Substitutions in a Minibinder Against an Alanine Racemase-Domain Protein

The target is the alanine racemase N-terminal domain-containing protein from the Meloidogyne incognita group, the root-knot nematodes that parasitize plants. The sequence used may be only one domain of it. The binder is a minibinder of 69 residues.

Target sequence: MAAEMVAKNLSNVLKSVHELAAIYSIDVRLVAVSKTFPVDSIIACYEKGQRHFGENYIDELESKAKELVSRGVHDINWHFIGRLQSNKLKKICEIPGLWCIETLDNKKHADLLQSIMANDKKPLKVFIQVNTSGEKNKGGVEPERLDELVDHIEEKCSNLSLIGIFFFF

Starting binder sequence: MISIEEEIAKILFEKYSKRGFKISLFAGNNDFAVILPFKKKKKKSKNEKEESEEELEKIIKEFLEVLKK

In silico complex, binder last:
Amino acid sequence: MAAEMVAKNLSNVLKSVHELAAIYSIDVRLVAVSKTFPVDSIIACYEKGQRHFGENYIDELESKAKELVSRGVHDINWHFIGRLQSNKLKKICEIPGLWCIETLDNKKHADLLQSIMANDKKPLKVFIQVNTSGEKNKGGVEPERLDELVDHIEEKCSNLSLIGIFFFF
Amino acid sequence: MISIEEEIAKILFEKYSKRGFKISLFAGNNDFAVILPFKKKKKKSKNEKEESEEELEKIIKEFLEVLKK
Repeated sequence: MAAEMVAKNLSNVLKSVHELAAIYSIDVRLVAVSKTFPVDSIIACYEKGQRHFGENYIDELESKAKELVSRGVHDINWHFIGRLQSNKLKKICEIPGLWCIETLDNKKHADLLQSIMANDKKPLKVFIQVNTSGEKNKGGVEPERLDELVDHIEEKCSNLSLIGIFFFF
Repeated sequence: MISIEEEIAKILFEKYSKRGFKISLFAGNNDFAVILPFKKKKKKSKNEKEESEEELEKIIKEFLEVLKK
């Protein structure tokens, strides 16, 4: 898809989102999922004012983040929305412009992130992903165990900033 | 009017928005997602609580529909 068409689609969705936000009197953040788009499309969206982008794959996110910095784009806020692997968590945390991880769903990964972030000046923003489908091989914590994970992060993971819950439909 | 998954999300959104949590909604293979912050509302009577639950259901449905383009 041409970069201009991608940016036009963004503008159309932003208009609809802002209209709904005004109806309900809420602040809404749009996240543009960029997993299949080249850097030129991301730049076209960035030129329209978009700053929050979501990526599913660590290597793709790292490559895009570094290329955008080299081209003078330093203020993208990256959301990691892919599967967390224990041995990749440090690499995710080191990606330039990482703003949050949205897919945290277990105590083991929370504790690993807590350790990784031990000497950072600013806590890592996280969402907890909730599994609403009931399918065991889907991501997310089961709804009935959500309170336990929330309590664990708030009580034990001071290097993480739990800012919300994530639903994937 | 809404799916079972959306009903679960509505219940959890209501519960955790009272604690100041944001709600992030991603849908299917869409190119866009939204993060809904907890909005500050004036205190409501018990009757307005039922209206708030219906409003939340509508919010989830309408934003998910916009994200489908």

All structures and binding effects described here were computed, not measured; they are plausible, but remain predictions.

The site on the target combines strands, helices and loops. Two target strands, R29 to V33 and L162 to F169, offer backbone for pairing. In the starting model, binder strand 1 (around F21 to F26) paired with the second of these, and binder strand 2 (around F32 to K39) with the first. Binder helix 1 lay over target residues T132, L146, F167 and F169, while binder helix 2 lay against target V17, L20 and Y24. Much of the surface is greasy, but charged residues such as D147, E154 and E102 sit among the nonpolar ones.

Each trial below was compared with the current lead, the best design up to that point. The starting binder was the first lead, and a substitution replaced the lead only if it was predicted to improve binding.

1. The substitution was E62I, on binder helix 2. E62 packed against target L20 and Y24 and hydrogen-bonded to Y24. The change was predicted to be harmful, by a plain margin, so E62 stayed. I62 still packed on L20 but no longer touched Y24. Isoleucine cannot make a side-chain hydrogen bond, and the loss of that bond probably contributed.

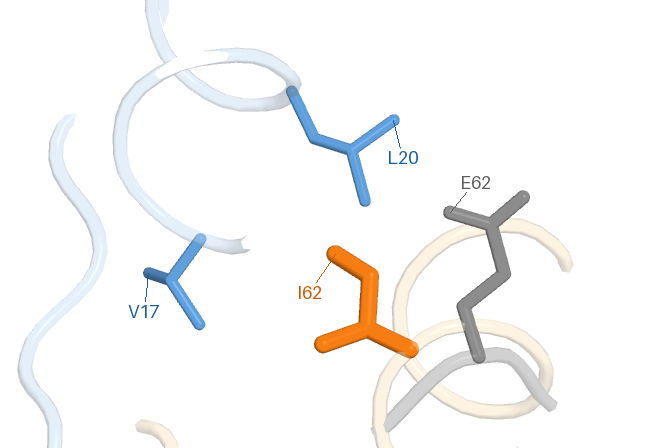
Close-up of E62I, with the old side chain in gray, the new one in orange, and target residues V17 and L20 in blue. Only one of the repeated predictions is pictured each time, with dashes for its possible hydrogen bonds; the discussion ignores those that don't recur across predictions.

2. Next came F63W, the neighboring position on helix 2. F63 nestled among target V17, L20, I26 and V28, all nonpolar. Tryptophan here was predicted to be severely harmful, and the current lead was kept. W63 held V17, L20 and V28, exchanged I26 for A21, and contacts elsewhere on the binder were lost, including that of E6 with target F169. The larger ring system may simply have been too big for the space that phenylalanine filled.

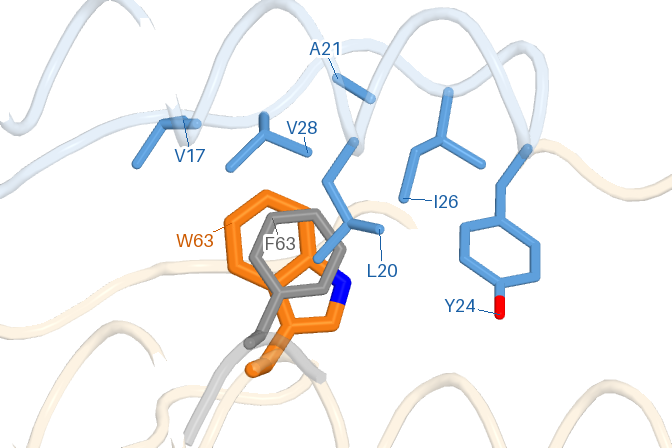
Close-up of F63W, with target residues V17, L20, A21, Y24, I26 and V28 drawn.

3. The same residue was then changed by F63R, starting again from the aromatic side chain set among V17, L20, I26 and V28. This too was predicted to be severely harmful, and F63 remained. The model gave no reliable placement of the variant on the target, so its contacts cannot be read. A likely reason is that arginine put a positive charge where the target offers nonpolar side chains.

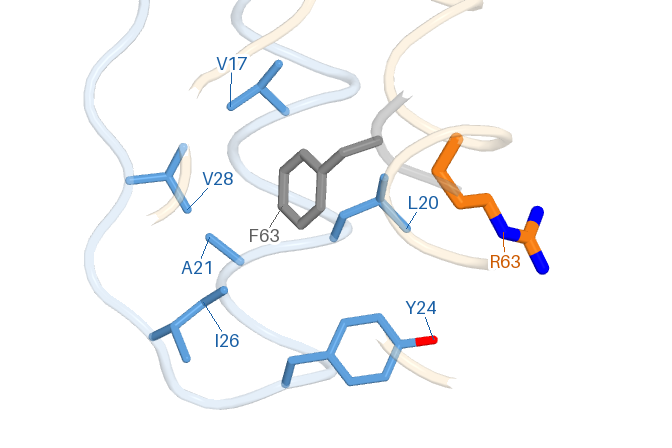
Close-up of F63R, the variant laid onto the earlier design's pose, with target residues V17, L20, A21, Y24, I26 and V28 drawn.

4. F26L altered the center of binder strand 1. F26 packed on target V31, V33, I81, E102, F166 and F168, while its backbone paired with F167 and F169. The substitution was predicted to be helpful, by a plain margin, and L26 entered the current lead. The backbone pairing survived, but the side chain now reached only F166 and F168. Leucine is smaller and still nonpolar, which suits those two phenylalanines, yet the contacts do not explain why touching less should be better.

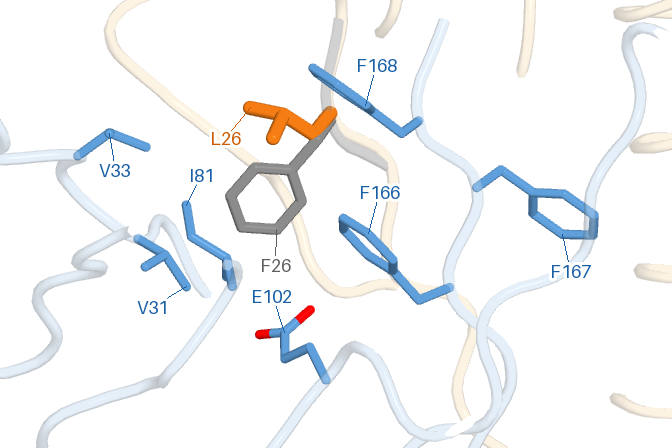
Close-up of F26L, with target residues V31, V33, I81, E102, F166, F167 and F168 drawn.

5. P37E was made on binder strand 2, where P37 packed on target D27. It was predicted to be severely harmful, so the proline was retained. On paper E37 gained a good deal: a salt bridge and backbone pairing with R29, packing on R29, V31 and F127, and a hydrogen bond to H79. But it also sat near E102, another negative charge, binder K22 came close to the positive R29, and binder E5 lost its contacts with T132, S133 and F169. Repulsion between like charges may have outweighed the new attractions.

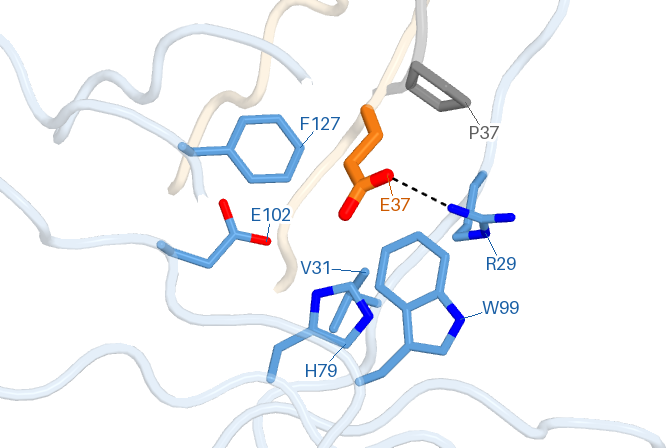
Close-up of P37E, the old binder laid onto the new pose, with target residues including R29, V31, H79, E102 and F127 drawn.

6. V66L enlarged a nonpolar side chain near the end of helix 2. In the current lead, V66 packed on target S16. The change was predicted to be harmless, with no real gain, and V66 was kept. L66 touched V17 and L20 as well as S16. The extra greasy contact apparently bought little, perhaps because part of this spot is polar.

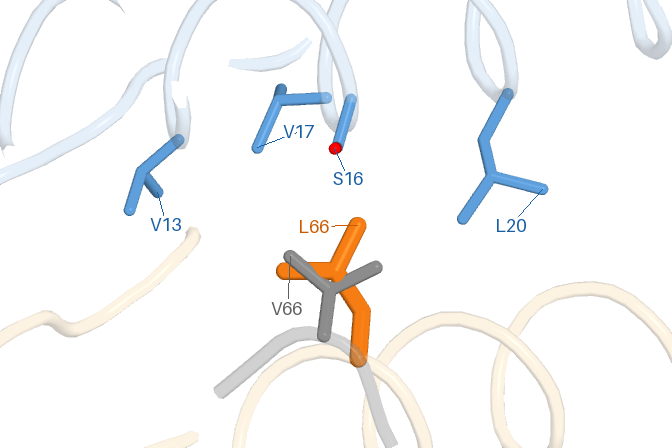
Close-up of V66L, with target residues V13, S16, V17 and L20 drawn.

7. F32H replaced an aromatic residue at the start of binder strand 2. F32 packed on target L10, V13, L30 and A32. The result was predicted to be severely harmful, and F32 stayed in the lead. H32 made no lasting contact with the target, and binder V34 also lost its packing on V28. Histidine is more polar than phenylalanine, a poor match for that nonpolar group.

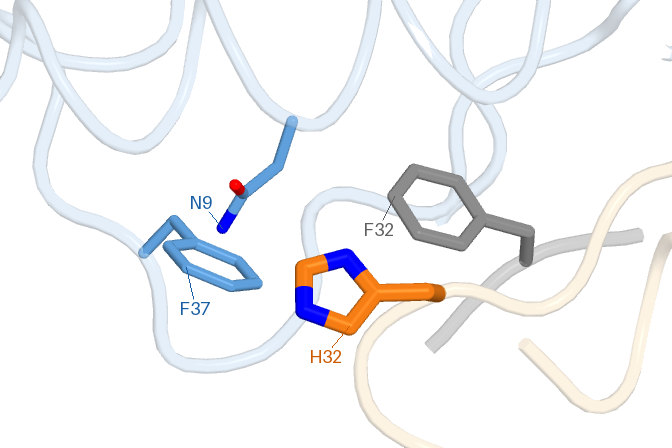
Close-up of F32H, the old binder laid onto the new pose, with target residues N9 and F37 drawn.

8. With L26Y, the residue brought in earlier was exchanged for tyrosine. L26 packed on target F166 and F168 and paired through its backbone with F167 and F169. The swap was predicted to be harmless, and L26 was kept. Y26 preserved the pairing and added packing on V33 and I81. Since an aromatic ring was tolerated here, ring size alone is unlikely to account for the difference between F26 and L26.

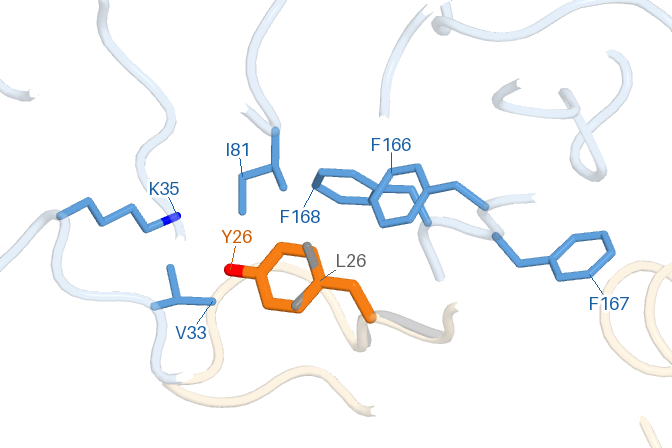
Close-up of L26Y, with target residues V33, K35, I81, F166, F167 and F168 drawn.

9. K58S shortened a charged side chain on helix 2. K58 made only marginal contact with target Y24. Its replacement was predicted to be harmless, and the lead did not change. S58 packed on Y24 a little more firmly. The lysine had been contributing little at the interface, so little was lost with its charge.

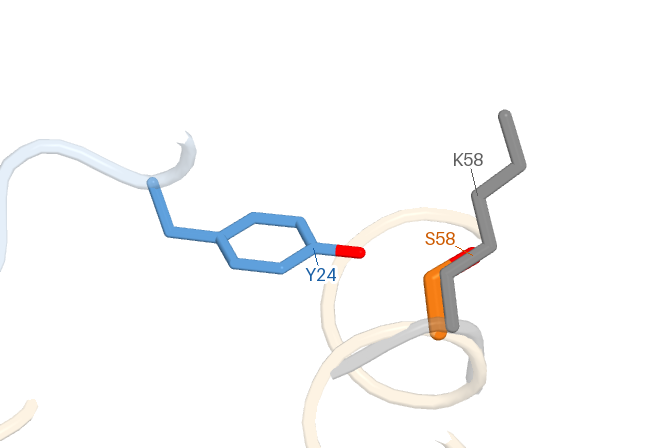
Close-up of K58S, with target residue Y24 drawn.

10. I35Y placed an aromatic side chain in the middle of binder strand 2. I35 packed on target R29, V31 and F127, and its backbone paired with R29. The substitution was predicted to be severely harmful, so I35 remained. Y35 kept the pairing and its contacts with R29 and F127, but gave up V31 for I163. Tyrosine is bulkier and more polar than isoleucine, and this place may not accommodate it.

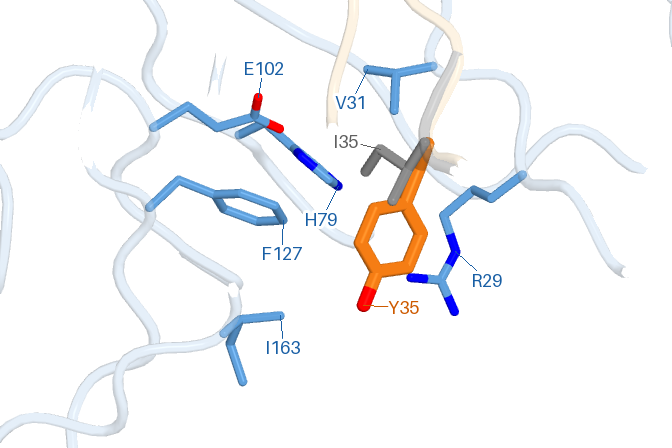
Close-up of I35Y, with target residues R29, V31, H79, E102, F127 and I163 drawn.

11. A33L lengthened a small residue on the same strand. A33 met the target only through backbone pairing with V31. Leucine was predicted to be harmless, and A33 stayed in the lead. L33 kept that pairing and added side-chain packing on V31. A larger nonpolar group evidently could be fitted, but without a predicted benefit.

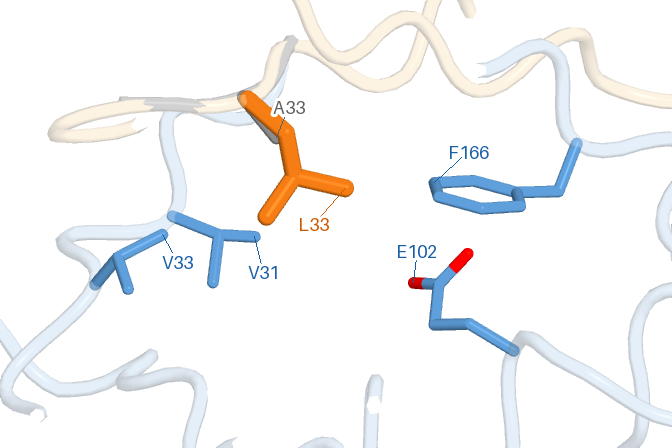
Close-up of A33L, with target residues V31, V33, E102 and F166 drawn.

12. D31E lengthened an acidic residue in the loop between the binder strands. D31 paired through its backbone with target V33 and packed on F37. The change was predicted to be harmless, leaving D31 in place. E31 kept the pairing but let go of F37, while binder V34 gained contact with V17. The negative charge was unchanged, and the F37 contact seems dispensable.

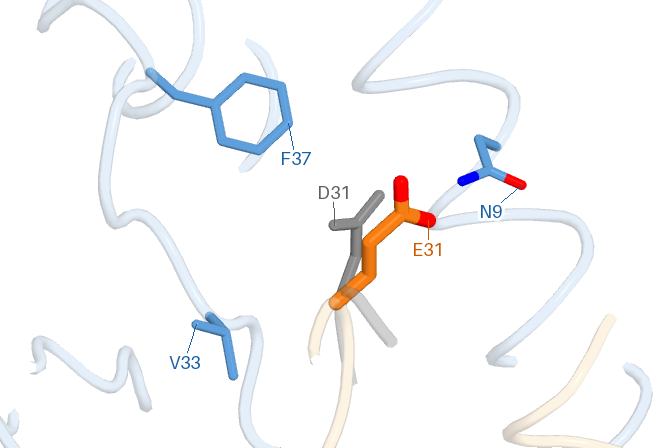
Close-up of D31E, with target residues N9, V33 and F37 drawn.

13. V66T returned to the end of helix 2, where V66 packed on target S16. It was predicted to be helpful, by a plain margin, and T66 joined L26 in the current lead. T66 packed on S16 and V17. On helix 1, binder I4 gained T132 and F169 and I8 gained F167, while E5 lost T132 and S133. Threonine is close to valine in size but carries a hydroxyl, which may suit a spot that includes the polar S16; the shifts on helix 1 may matter too.

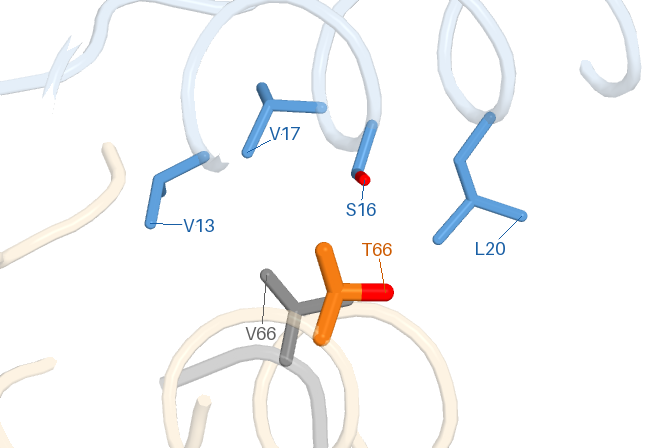
Close-up of V66T, with target residues V13, S16, V17 and L20 drawn.

14. E5S changed helix 1 at a residue that, in the current lead, had no lasting contact with the target. Even so, it was predicted to be severely harmful, and E5 was retained. S5 made no lasting contact either. Nearby, I4 lost T132, I11 lost V130 and K15 lost P143, while Y16 gained a hydrogen bond to D147. The contacts of residue 5 itself do not explain the size of the effect.

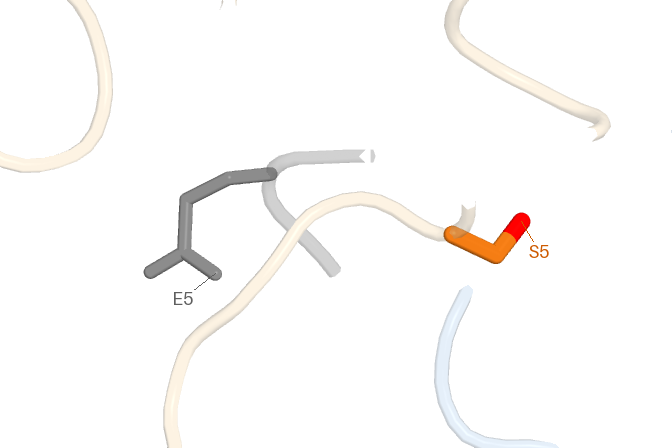
Close-up of E5S, the old binder laid onto the new pose, with no target residue close enough to be drawn.

15. F21K put a positive charge at the start of binder strand 1. F21 packed on target L162, I163 and G164. The outcome was predicted to be severely harmful, and F21 stayed. K21 turned to E154, forming a salt bridge, and the contacts with L162, I163 and G164 disappeared. One new charge pair probably did not repay the loss of a large nonpolar side chain.

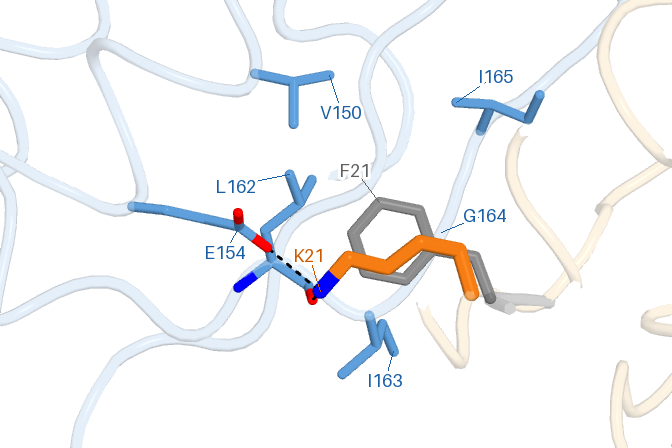
Close-up of F21K, with target residues V150, E154, L162, I163, G164 and I165 drawn.

16. E62Q revisited the helix 2 residue that packed on target L20 and Y24 and hydrogen-bonded to Y24. This time the substitution was predicted to be harmless, and E62 was kept. Q62 reproduced all of those contacts. Set beside E62I, this suggests that a polar side chain able to hydrogen-bond matters more here than a negative charge.

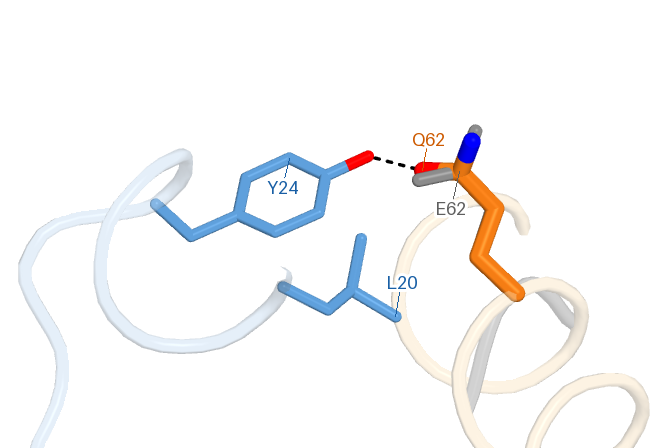
Close-up of E62Q, with target residues L20 and Y24 drawn.

17. A33S tested a small polar residue where A33 paired through its backbone with target V31. It was predicted to be severely harmful, and the alanine remained. S33 kept the pairing, but helix 1 shifted: I4 lost T132 and F169, I8 lost F167, and E5 gained T132 and S133. Leucine had been tolerated here, so the position may disfavor polarity, though the contacts do not prove it.

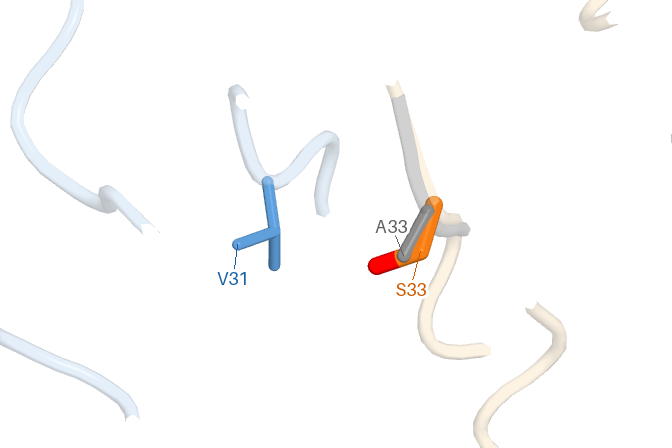
Close-up of A33S, with target residue V31 drawn.

18. L25I reshaped a nonpolar side chain on strand 1 that packed on target F167. The swap was predicted to be harmless, and L25 was kept. I25 packed on F169 instead, and binder I11 gained T132. Both residues are nonpolar and equal in size, so one phenylalanine neighbor could stand in for the other.

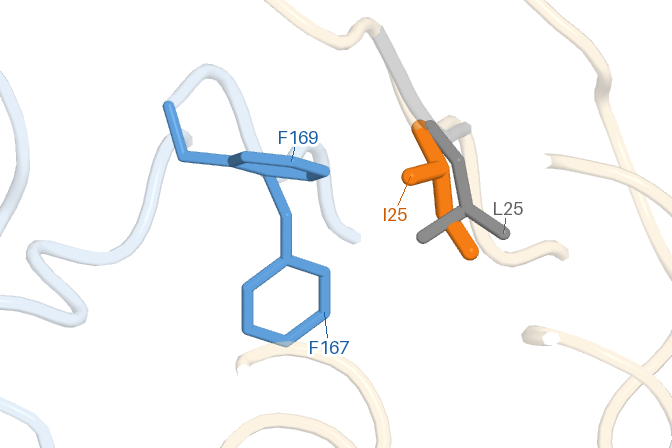
Close-up of L25I, with target residues F167 and F169 drawn.

19. N29Q lengthened a loop residue that had no lasting contact with the target. It was predicted to be harmful, by a plain margin, and N29 stayed. Q29 made no lasting contact either. On helix 1, K15 gained a salt bridge with D147 and Y16 a hydrogen bond to it, but I11 lost V130 and F167. Why a change in the loop should matter this much is not clear from the contacts.

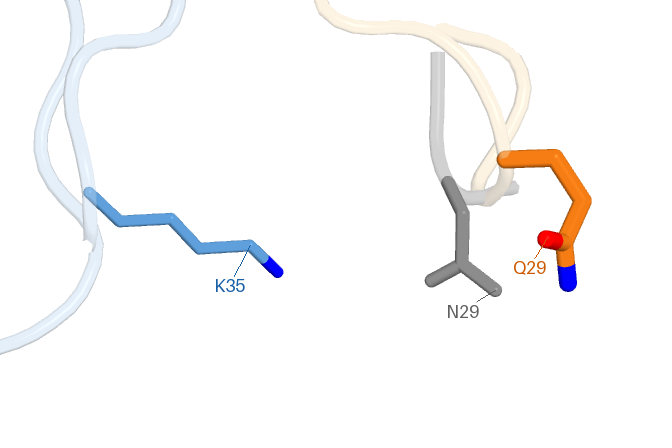
Close-up of N29Q, with target residue K35 drawn.

The best design overall carries two substitutions, F26L and V66T, and was predicted to bind far better than the starting binder.

Final binder sequence: MISIEEEIAKILFEKYSKRGFKISLLAGNNDFAVILPFKKKKKKSKNEKEESEEELEKIIKEFLETLKK

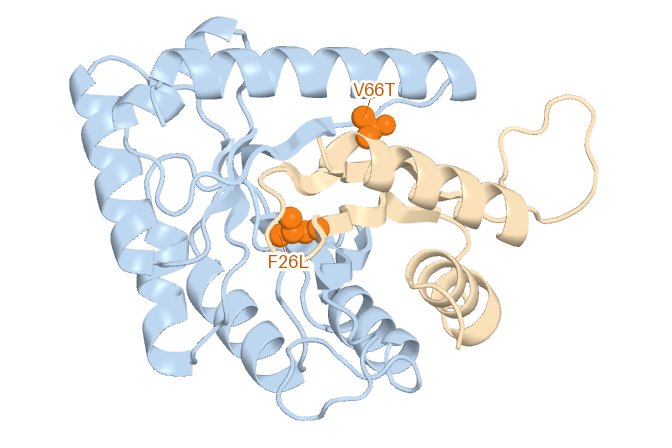
The whole final complex, with the target in pale blue, the binder in pale orange, and the side chains that differ from the start as orange spheres.

What this target wants from a binder, as far as the predictions go, is two paired strands flanked by well-fitted nonpolar side chains. The pairing runs from binder K22, S24, L26 and G28 to target I163 through F169, and from binder D31, A33 and I35 to target R29 through V33. Pairing alone is not enough, since I35Y and A33S both kept it and still fared badly.

Among the side chains, the predictions favor phenylalanine at binder 63, against target V17, L20, I26 and V28; neither a larger ring nor a positive charge replaced it. They also favor phenylalanine at 32, against L10, V13, L30 and A32, and at 21, against L162, I163 and G164. Position 35 favors isoleucine over tyrosine. Position 26 favors leucine over phenylalanine but tolerates tyrosine, and position 25 accepts either leucine or isoleucine. Position 33 accepts alanine or leucine, but not serine.

Polar groups earn their place more selectively. Position 62 favors a side chain that can hydrogen-bond to target Y24, whether or not it is charged. Position 66 favors threonine beside S16, with valine and leucine close to each other behind it. Positions 58 and 31 look more forgiving in the changes tried.

The predictions advise against placing charge or extra polarity among the nonpolar contacts, even when a new salt bridge appears, as with F21K and P37E. They also advise caution at E5 and N29, which touched little in the lead yet were sensitive to change for reasons the contacts leave open.